Mutating a minibinder against a family I36 peptidase inhibitor

The target is a peptidase inhibitor family I36 protein from Thermoactinomycetaceae, or possibly one domain of it.

Target sequence: MKKTWLYSMIGALLFTITFGLPTADASASKQDRLAVNLEASTSVGQYQIVDTDGKIYTYTDRQSYEAAEQHFKAKWAIAAKKVVGTLASDYATESYEHRGFGGWSYTTPVGYSTNFNNSKYNDEISSIKTARRSSGTKVCYHKNGGEPCKTFGPGLDISYVGNGWNDQISYVNVYR

Starting binder sequence: DEEDREDLIELLVRAHAQANQALMESGEPMTYRARLRDRRGRTYVVPVPAEPGYTLADFLASVL

The predicted pose of the binder on its target:
Amino acid sequence: MKKTWLYSMIGALLFTITFGLPTADASASKQDRLAVNLEASTSVGQYQIVDTDGKIYTYTDRQSYEAAEQHFKAKWAIAAKKVVGTLASDYATESYEHRGFGGWSYTTPVGYSTNFNNSKYNDEISSIKTARRSSGTKVCYHKNGGEPCKTFGPGLDISYVGNGWNDQISYVNVYR
Amino acid sequence: DEEDREDLIELLVRAHAQANQALMESGEPMTYRARLRDRRGRTYVVPVPAEPGYTLADFLASVL
Repeated sequence: MKKTWLYSMIGALLFTITFGLPTADASASKQDRLAVNLEASTSVGQYQIVDTDGKIYTYTDRQSYEAAEQHFKAKWAIAAKKVVGTLASDYATESYEHRGFGGWSYTTPVGYSTNFNNSKYNDEISSIKTARRSSGTKVCYHKNGGEPCKTFGPGLDISYVGNGWNDQISYVNVYR
Repeated sequence: DEEDREDLIELLVRAHAQANQALMESGEPMTYRARLRDRRGRTYVVPVPAEPGYTLADFLASVL
């Protein structure tokens, strides 16, 4: 089927938008992702924000967490506007079944949320790659943002979400 | 131009995500036909596979 619409694009001819030359652009984004492993993070009764440099900020009350989250989202929004989007991980957060980005994956586009409850994906997520062209990604135990929650900065390769969070995530929200 | 390309990628990402949401709900692998309209009014009709193991990166590589 894609042959048919590709011929239409070719017939429009070679305005040749080279479709962002994915191969060239794909190599350009490697420098802006950070690998993070949260194995040592086992606290469930605390709120956390993981910044783009991997630093973890911990809050003991919702009000402090929400205020800090707004501050980080504003900072990340400014940086996100400067990202030239060439990779899938620039436009969406990918949730993965196994540690180290293995098994199935599930896509949540920037500006959208996913409820995994009552699906085969629920309680299976162990690793996450967060969208670069975003103001961060919030994950929560329960649908529709049901606490506990924590927030990841854009452009993180989280190879393990931590023992307290492994197999608990039912909600992913990717901020625009 | 670059803005048009970025807009198309966003539309494709949403199409992939919608197809995979349908796979999540139904359990049945399929190929959907997505009708996409950009802000300039241009229409694209794109086959969107929804099957286990078919990633967003696979989809974007197949279309772009």

Every structure and every change in binding here is a prediction, not a measurement.

Binder Val63, in the second helix, has no steady contact with the target. Does a Val63Leu design outperform the starting one? No, it is predicted to underperform, so the starting design remains the current lead. Leu63 only grazes target Trp76 and Ala80, and the binder sits differently. These contacts do not explain the loss.

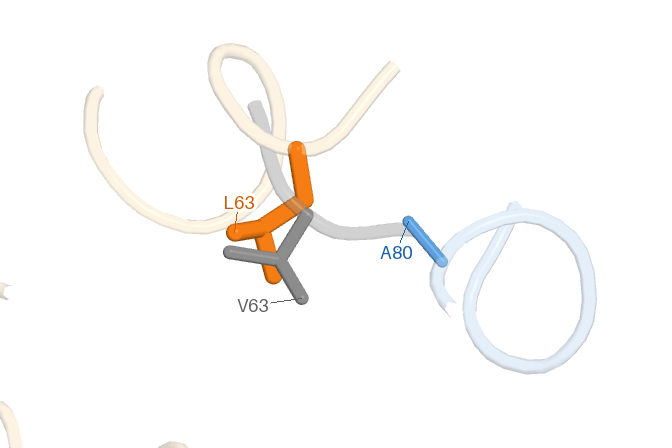
Val63Leu near target Ala80, with the old binder laid onto the new pose, the old side chain gray, the new one orange and the target blue. Throughout, dashed lines are the polar contacts of just the one model drawn; the text counts only contacts that most of the models share.

Binder Arg14, in the first helix, rests on target Tyr112, close to target Arg176. Were the binder to carry Arg14Ile, how would it fare? Better, by prediction, and this design becomes the current lead. The binder shifts, and Ile14 nestles against target Ile17, Pro109 and Tyr112, while binder Leu11, Gln18 and Arg35 also gain contacts. The mutation probably relieves repulsion between positive charges while giving a hydrophobic patch a matching partner.

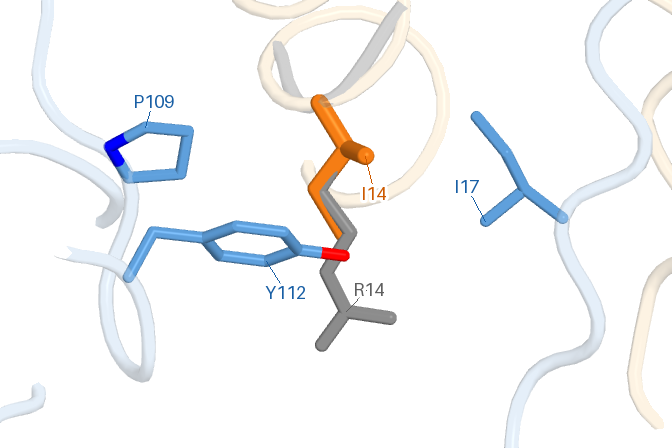
Arg14Ile with target Ile17, Pro109 and Tyr112.

Binder Thr31 lies in the first strand, without a lasting target contact. Would Thr31Ile strengthen the grip? No, the predicted grip weakens, and the mutation is dropped. Ile31 finds no partner either, so the contacts offer no explanation.

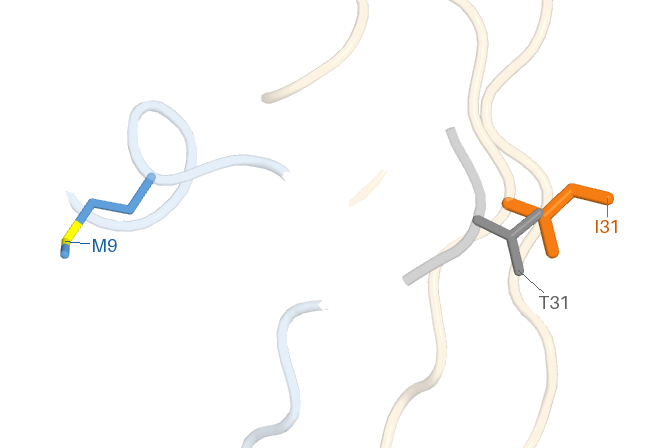
Thr31Ile with target Met9.

Binder Glu10 lies against target Phe19 and Tyr91 and forms a salt bridge with target Arg176. Binder Ile14 covers its hydrophobic patch, and Tyr32 meets target Leu13 and Phe15. How would Glu10Leu/Ile14Ala/Tyr32Val change engagement? It greatly weakens modelled engagement, so the current lead stays. In a different pose, Leu10 keeps only target Tyr91, Ala14 brushes target Tyr112, and Val32 loses touch. Lost charge and lost bulk may both contribute.

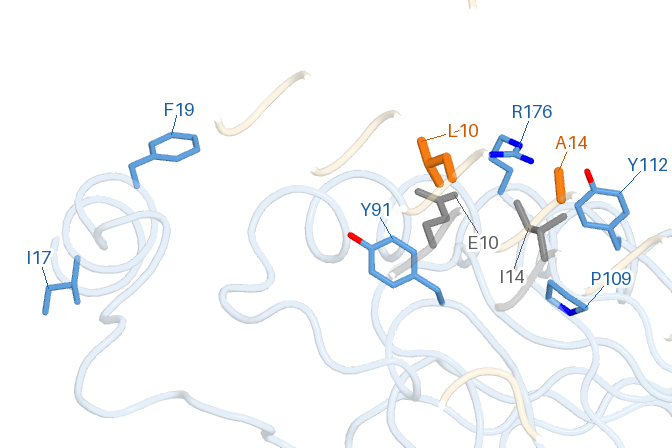
Glu10Leu/Ile14Ala with target Ile17, Phe19, Tyr91, Pro109, Tyr112 and Arg176.

Binder Val13 sits against target Tyr91 and Pro109, Met30 meets target Met9, and Ala34 grazes target Phe15. Does Val13Ile/Met30Ser/Ala34Val help or harm? It badly harms predicted binding and is discarded. Ile13 keeps the same partners, but Ser30 and Val34 have none, and binder Arg35 and Arg39 lose packing. The strand may be loosening from the target.

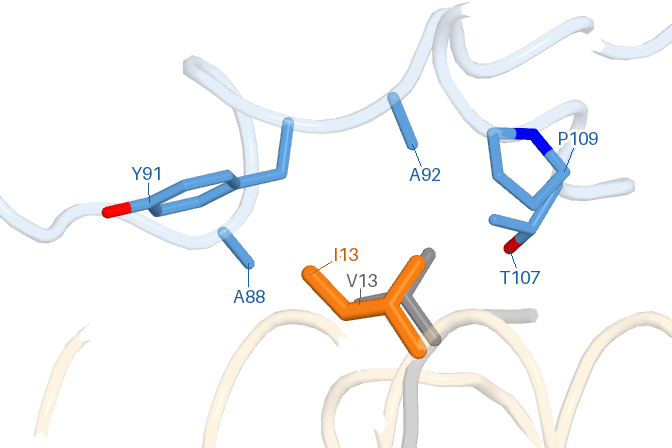
Val13Ile with target Ala88, Tyr91 and Pro109.

Binder Gln18 presses on target Phe15 and Ile17, which binder Ala15 just reaches, while Leu56 rests on target Ala88. Does Ala15Val/Gln18Ser/Leu56Phe outperform the current lead? No, it is predicted to fall far short. Val15 now lies against target Phe15 and Phe56 keeps target Ala88, but Ser18 only skims target Trp5. Serine may be too short here, though its effect is not isolated.

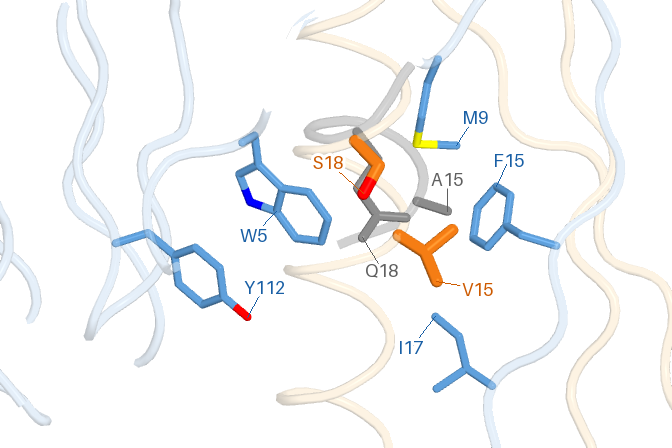
Ala15Val/Gln18Ser with target Trp5, Phe15 and Ile17.

Binder Asp7 and the salt-bridging Glu10 both touch target Phe19, and Ala19 brushes target Phe15. With Asp7Thr/Glu10Gln/Ala19Leu, how would the binder fare? Far worse, by prediction, and the current lead holds. No reliable pose emerges, so new contacts cannot be read. Neutral glutamine cannot form a salt bridge, which is one possible cause.

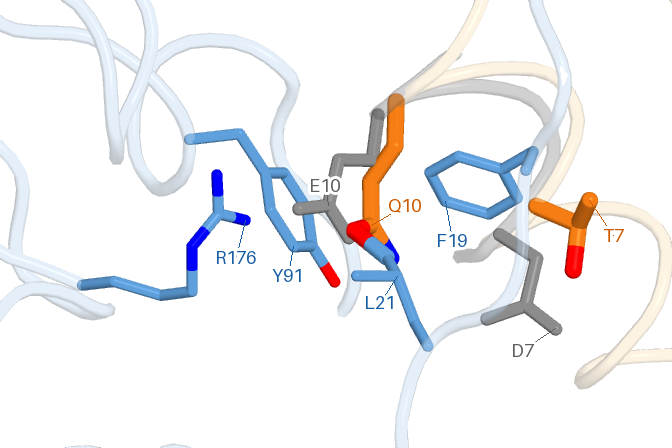
Asp7Thr/Glu10Gln with target Phe19, Leu21, Tyr91 and Arg176.

Binder Glu6 pairs with target Arg133, Ala34 grazes target Phe15, and Leu56 meets target Ala88. Would Glu6Asp/Ala34Val/Leu56Phe tighten the grip? No, the computed grip is much weaker, and the design is set aside. Asp6 keeps its salt bridge and hydrogen-bonds to target Tyr91, Phe56 adds target Thr107, and Val34 loses contact. Meanwhile binder Glu10 switches from target Arg176 to Arg133, and Val13 leaves target Tyr91. The shift may cost more than the new contacts repay.

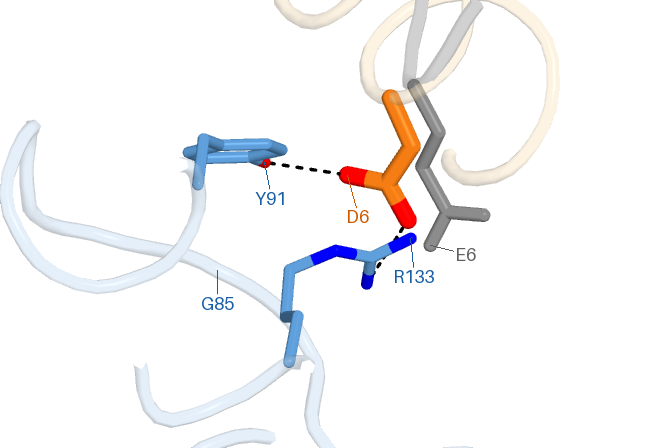
Glu6Asp with target Gly85, Tyr91 and Arg133.

Binder Glu10 bridges to target Arg176, Leu11 touches target Ile17, and Tyr32 covers target Leu13 and Phe15. What would Glu10Asp/Leu11Phe/Tyr32Phe do to engagement? It weakens predicted engagement and is not kept. Asp10 loses the bridge, Phe11 moves to target Gly11, and Phe32 to target Trp5. Each mutation preserves broad chemical character, which suggests that reach and shape matter too.

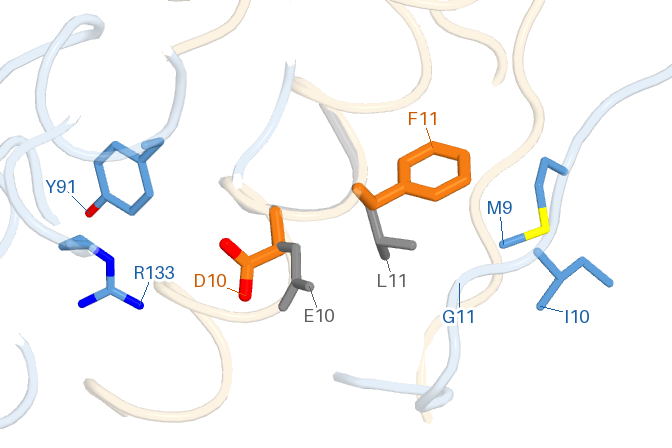
Glu10Asp/Leu11Phe with target Gly11, Tyr91 and Arg133.

Binder Met24 nestles among target Tyr106, Ser119 and Tyr121, Ala15 skims target Phe15 and Ile17, and Leu56 meets target Ala88. Does Ala15Phe/Met24Val/Leu56Trp help or harm? It severely harms predicted binding, leaving the current lead in place. The binder cannot be placed with confidence. The large rings might crowd the interface, or valine might lack methionine's reach.

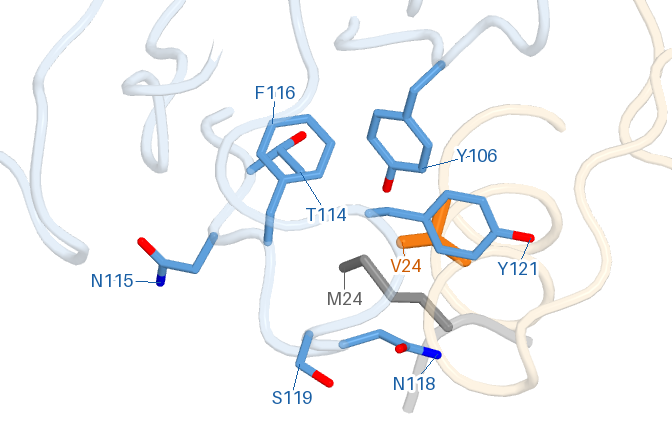
Met24Val with target Tyr106, Phe116, Ser119 and Tyr121.

Binder Tyr32 covers target Leu13 and Phe15, while Arg35 touches target Leu14 and pairs backbones with target Phe15 and Ile17. Pro52, in a binder loop, just reaches target Lys120. Does Tyr32Met/Arg35Phe/Pro52Glu outperform the current lead? Yes, it is predicted to, and it takes over. Glu52 forms a salt bridge with target Lys120, and binder Ala17 and Asn20 gain contacts around target Thr107. Met32 moves to target Tyr7, and Phe35 only brushes target Met9 and Ile10. The charge pair and helix contacts plausibly outweigh losses elsewhere, but no single mutation can be credited.

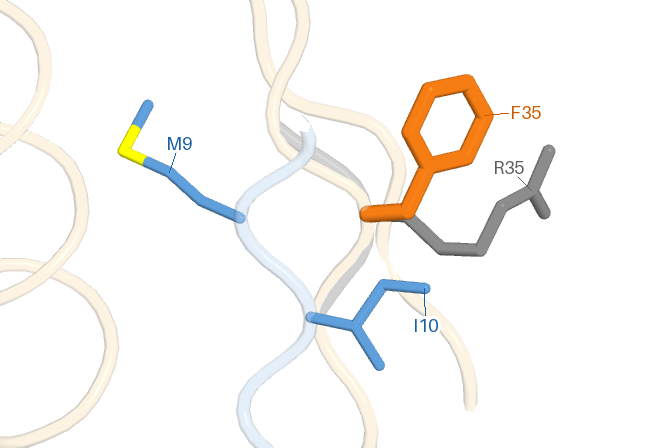
Arg35Phe with target Met9 and Ile10.

Binder Leu56 now touches target Ala88 and Glu94. How would a Leu56Lys design fare? Worse, by prediction, so leucine stays. Lys56 keeps target Ala88 and forms a salt bridge with target Glu94, but the binder shifts and Asn20 loses its hydrogen bond to target Thr107. A salt bridge may not repay that disturbance, or the cost of stripping water from the charges.

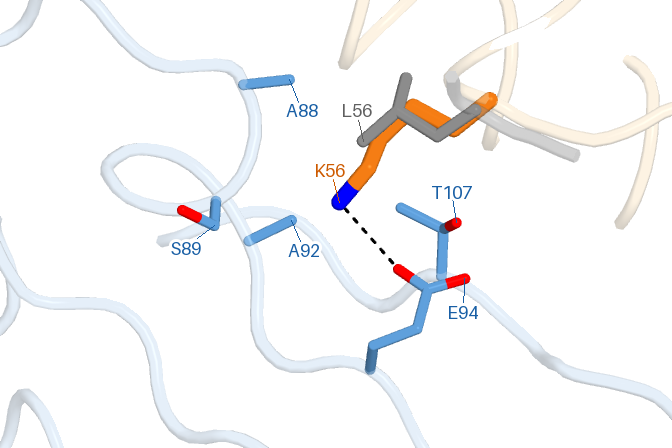
Leu56Lys with target Ala88, Glu94 and Thr107.

Binder Asn20 leans on target Tyr106 and hydrogen-bonds to the backbone of target Thr107, whereas Glu25 and Leu36 lack steady partners. Would Asn20Gln/Glu25Arg/Leu36Met strengthen the grip? Yes, predicted binding strengthens, making this the current lead. Gln20 bonds to the target backbone at Ser105 and Thr107, and Arg25 does so at Asn115 and Asn117. Met36 grazes target Ile17. Longer polar side chains reaching exposed backbone probably help, although their effects are not separated.

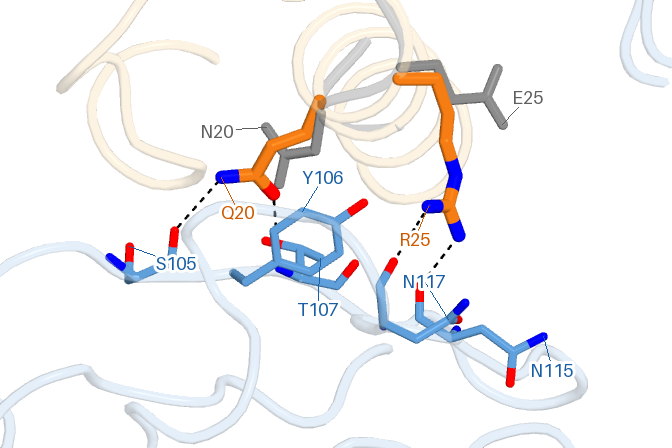
Asn20Gln/Glu25Arg with target Ser105, Tyr106, Thr107, Asn115 and Asn117.

Binder Val13 sits against target Tyr91 and Pro109, Leu60 rests on target Ala88, and Asp38 has no steady partner. How would Val13Ile/Asp38Gln/Leu60Ile change engagement? It sharply weakens computed engagement and is dropped. Ile13 adds target Ala88, which Ile60 now scarcely reaches, and Gln38 stays free. The altered shapes may disturb how the helices sit together on the target.

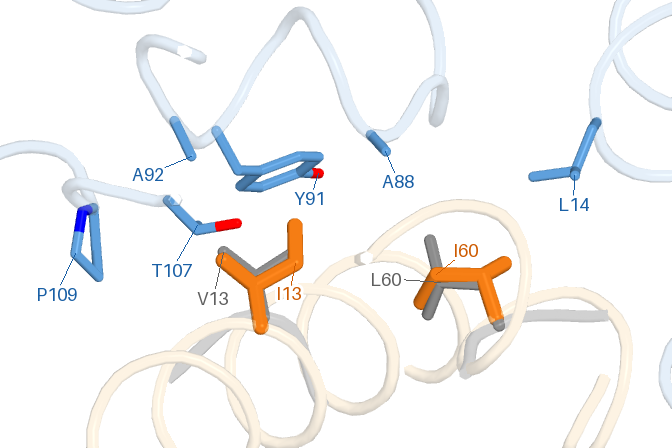
Val13Ile/Leu60Ile with target Ala88, Tyr91 and Pro109.

Binder Ala15 touches target Phe15, Arg37 pairs backbones with target Ile17, and Glu28 lies free in a loop. Does Ala15Ile/Glu28Ala/Arg37Asp help or harm? It greatly harms predicted binding, and the current lead stands. None of the new residues holds a contact, and binder Glu52 loses its salt bridge. Aspartate is poorly suited to strands, which may help explain the lost pairing.

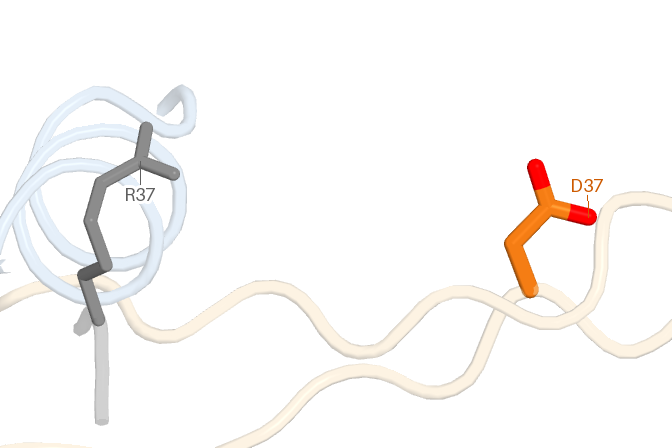
Arg37Asp, with no target residue near enough to draw.

Binder Arg5 leans on target Thr86 and Leu56 on target Ala88, while Ala22 has no lasting contact. Does Arg5Lys/Ala22Phe/Leu56Ile outperform the current lead? No, it is predicted to do far worse. None of the replacements steadily touches the target, binder Glu52 loses its bridge, and binder Arg37 approaches target Arg176. Lost packing and charge repulsion may both count.

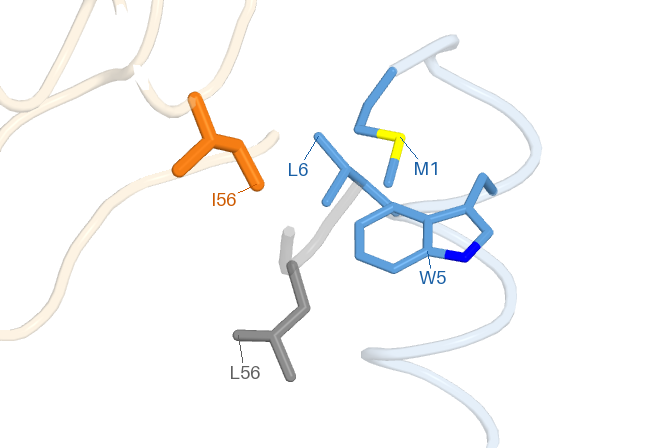
Leu56Ile with target Met1, Trp5 and Leu6.

Binder Val13 meets target Tyr91 and Pro109, Ala17 meets target Thr107 and Pro109, and Arg37 pairs with target Ile17. Were the binder to carry Val13Met/Ala17Tyr/Arg37Val, how would it fare? Far worse, by prediction, so nothing is carried forward. Met13 makes only glancing contacts, Val37 loses the backbone pairing, and Tyr17 reaches target Tyr106, Pro109, Tyr112 and Ser113. Binder Gln20 loses target Ser105, and Glu52 its bridge. Extra bulk may be levering the helix out of place.

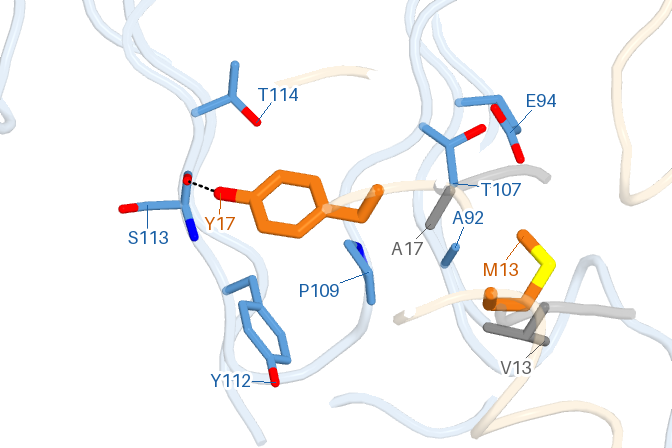
Val13Met/Ala17Tyr with target Thr107, Pro109, Tyr112 and Ser113.

Binder Glu10 still lies against target Phe19 and Tyr91 and pairs with target Arg176. Would Glu10Asp alone strengthen the grip? No, the predicted grip is far weaker, and glutamate stays. No dependable pose is found. Aspartate keeps the charge but is one carbon shorter, so reach probably matters, consistent with the bridge lost in the earlier Asp10 design.

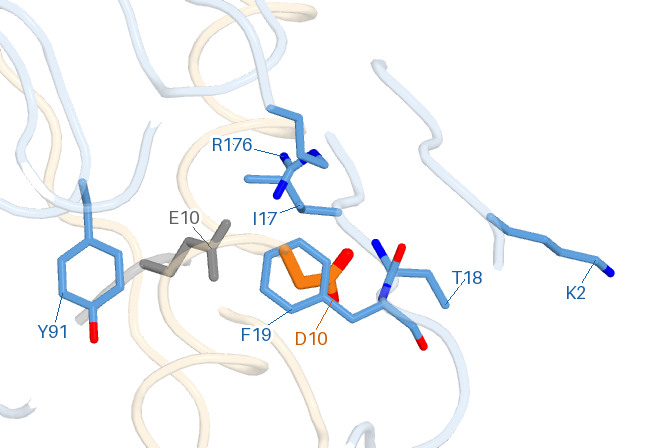
Glu10Asp laid onto the earlier pose, with target Phe19, Tyr91 and Arg176.

The best design overall carries Arg14Ile, Tyr32Met/Arg35Phe/Pro52Glu and Asn20Gln/Glu25Arg/Leu36Met. It is predicted to bind far better than the start, with a confidently modelled interface.

Final binder sequence: DEEDREDLIELLVIAHAQAQQALMRSGEPMTMRAFMRDRRGRTYVVPVPAEEGYTLADFLASVL

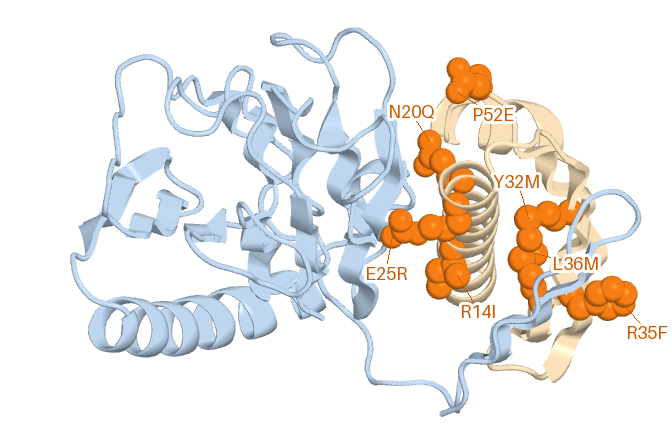
The final complex, with the target pale blue, the binder pale orange and the mutated side chains as orange spheres.

The predictions favor a binder whose first helix carries much of the interface. Single mutations give the clearest advice: a hydrophobic isoleucine at position 14 for target Ile17, Pro109 and Tyr112, and glutamate's full length at 10 for target Arg176. Grouped mutations suggest keeping binder Val13 and Ala17 compact, Met24 long and hydrophobic, and long hydrogen-bonding side chains at 20 and 25 for the target backbone.

Around this core, the models favor binder Glu6 and Glu52 opposite target Arg133 and Lys120, and leucines at 56 and 60 against target Ala88. In the final model, binder residues 33, 35 and 37 pair backbones with target Leu13, Phe15 and Ile17, with binder Met32 and Phe35 packing alongside. The predictions argue against positive charge near target Arg176, a shorter or neutral residue at 10, extra bulk at 13, 15 or 17, and new contacts gained at the cost of displacing the helix or strand.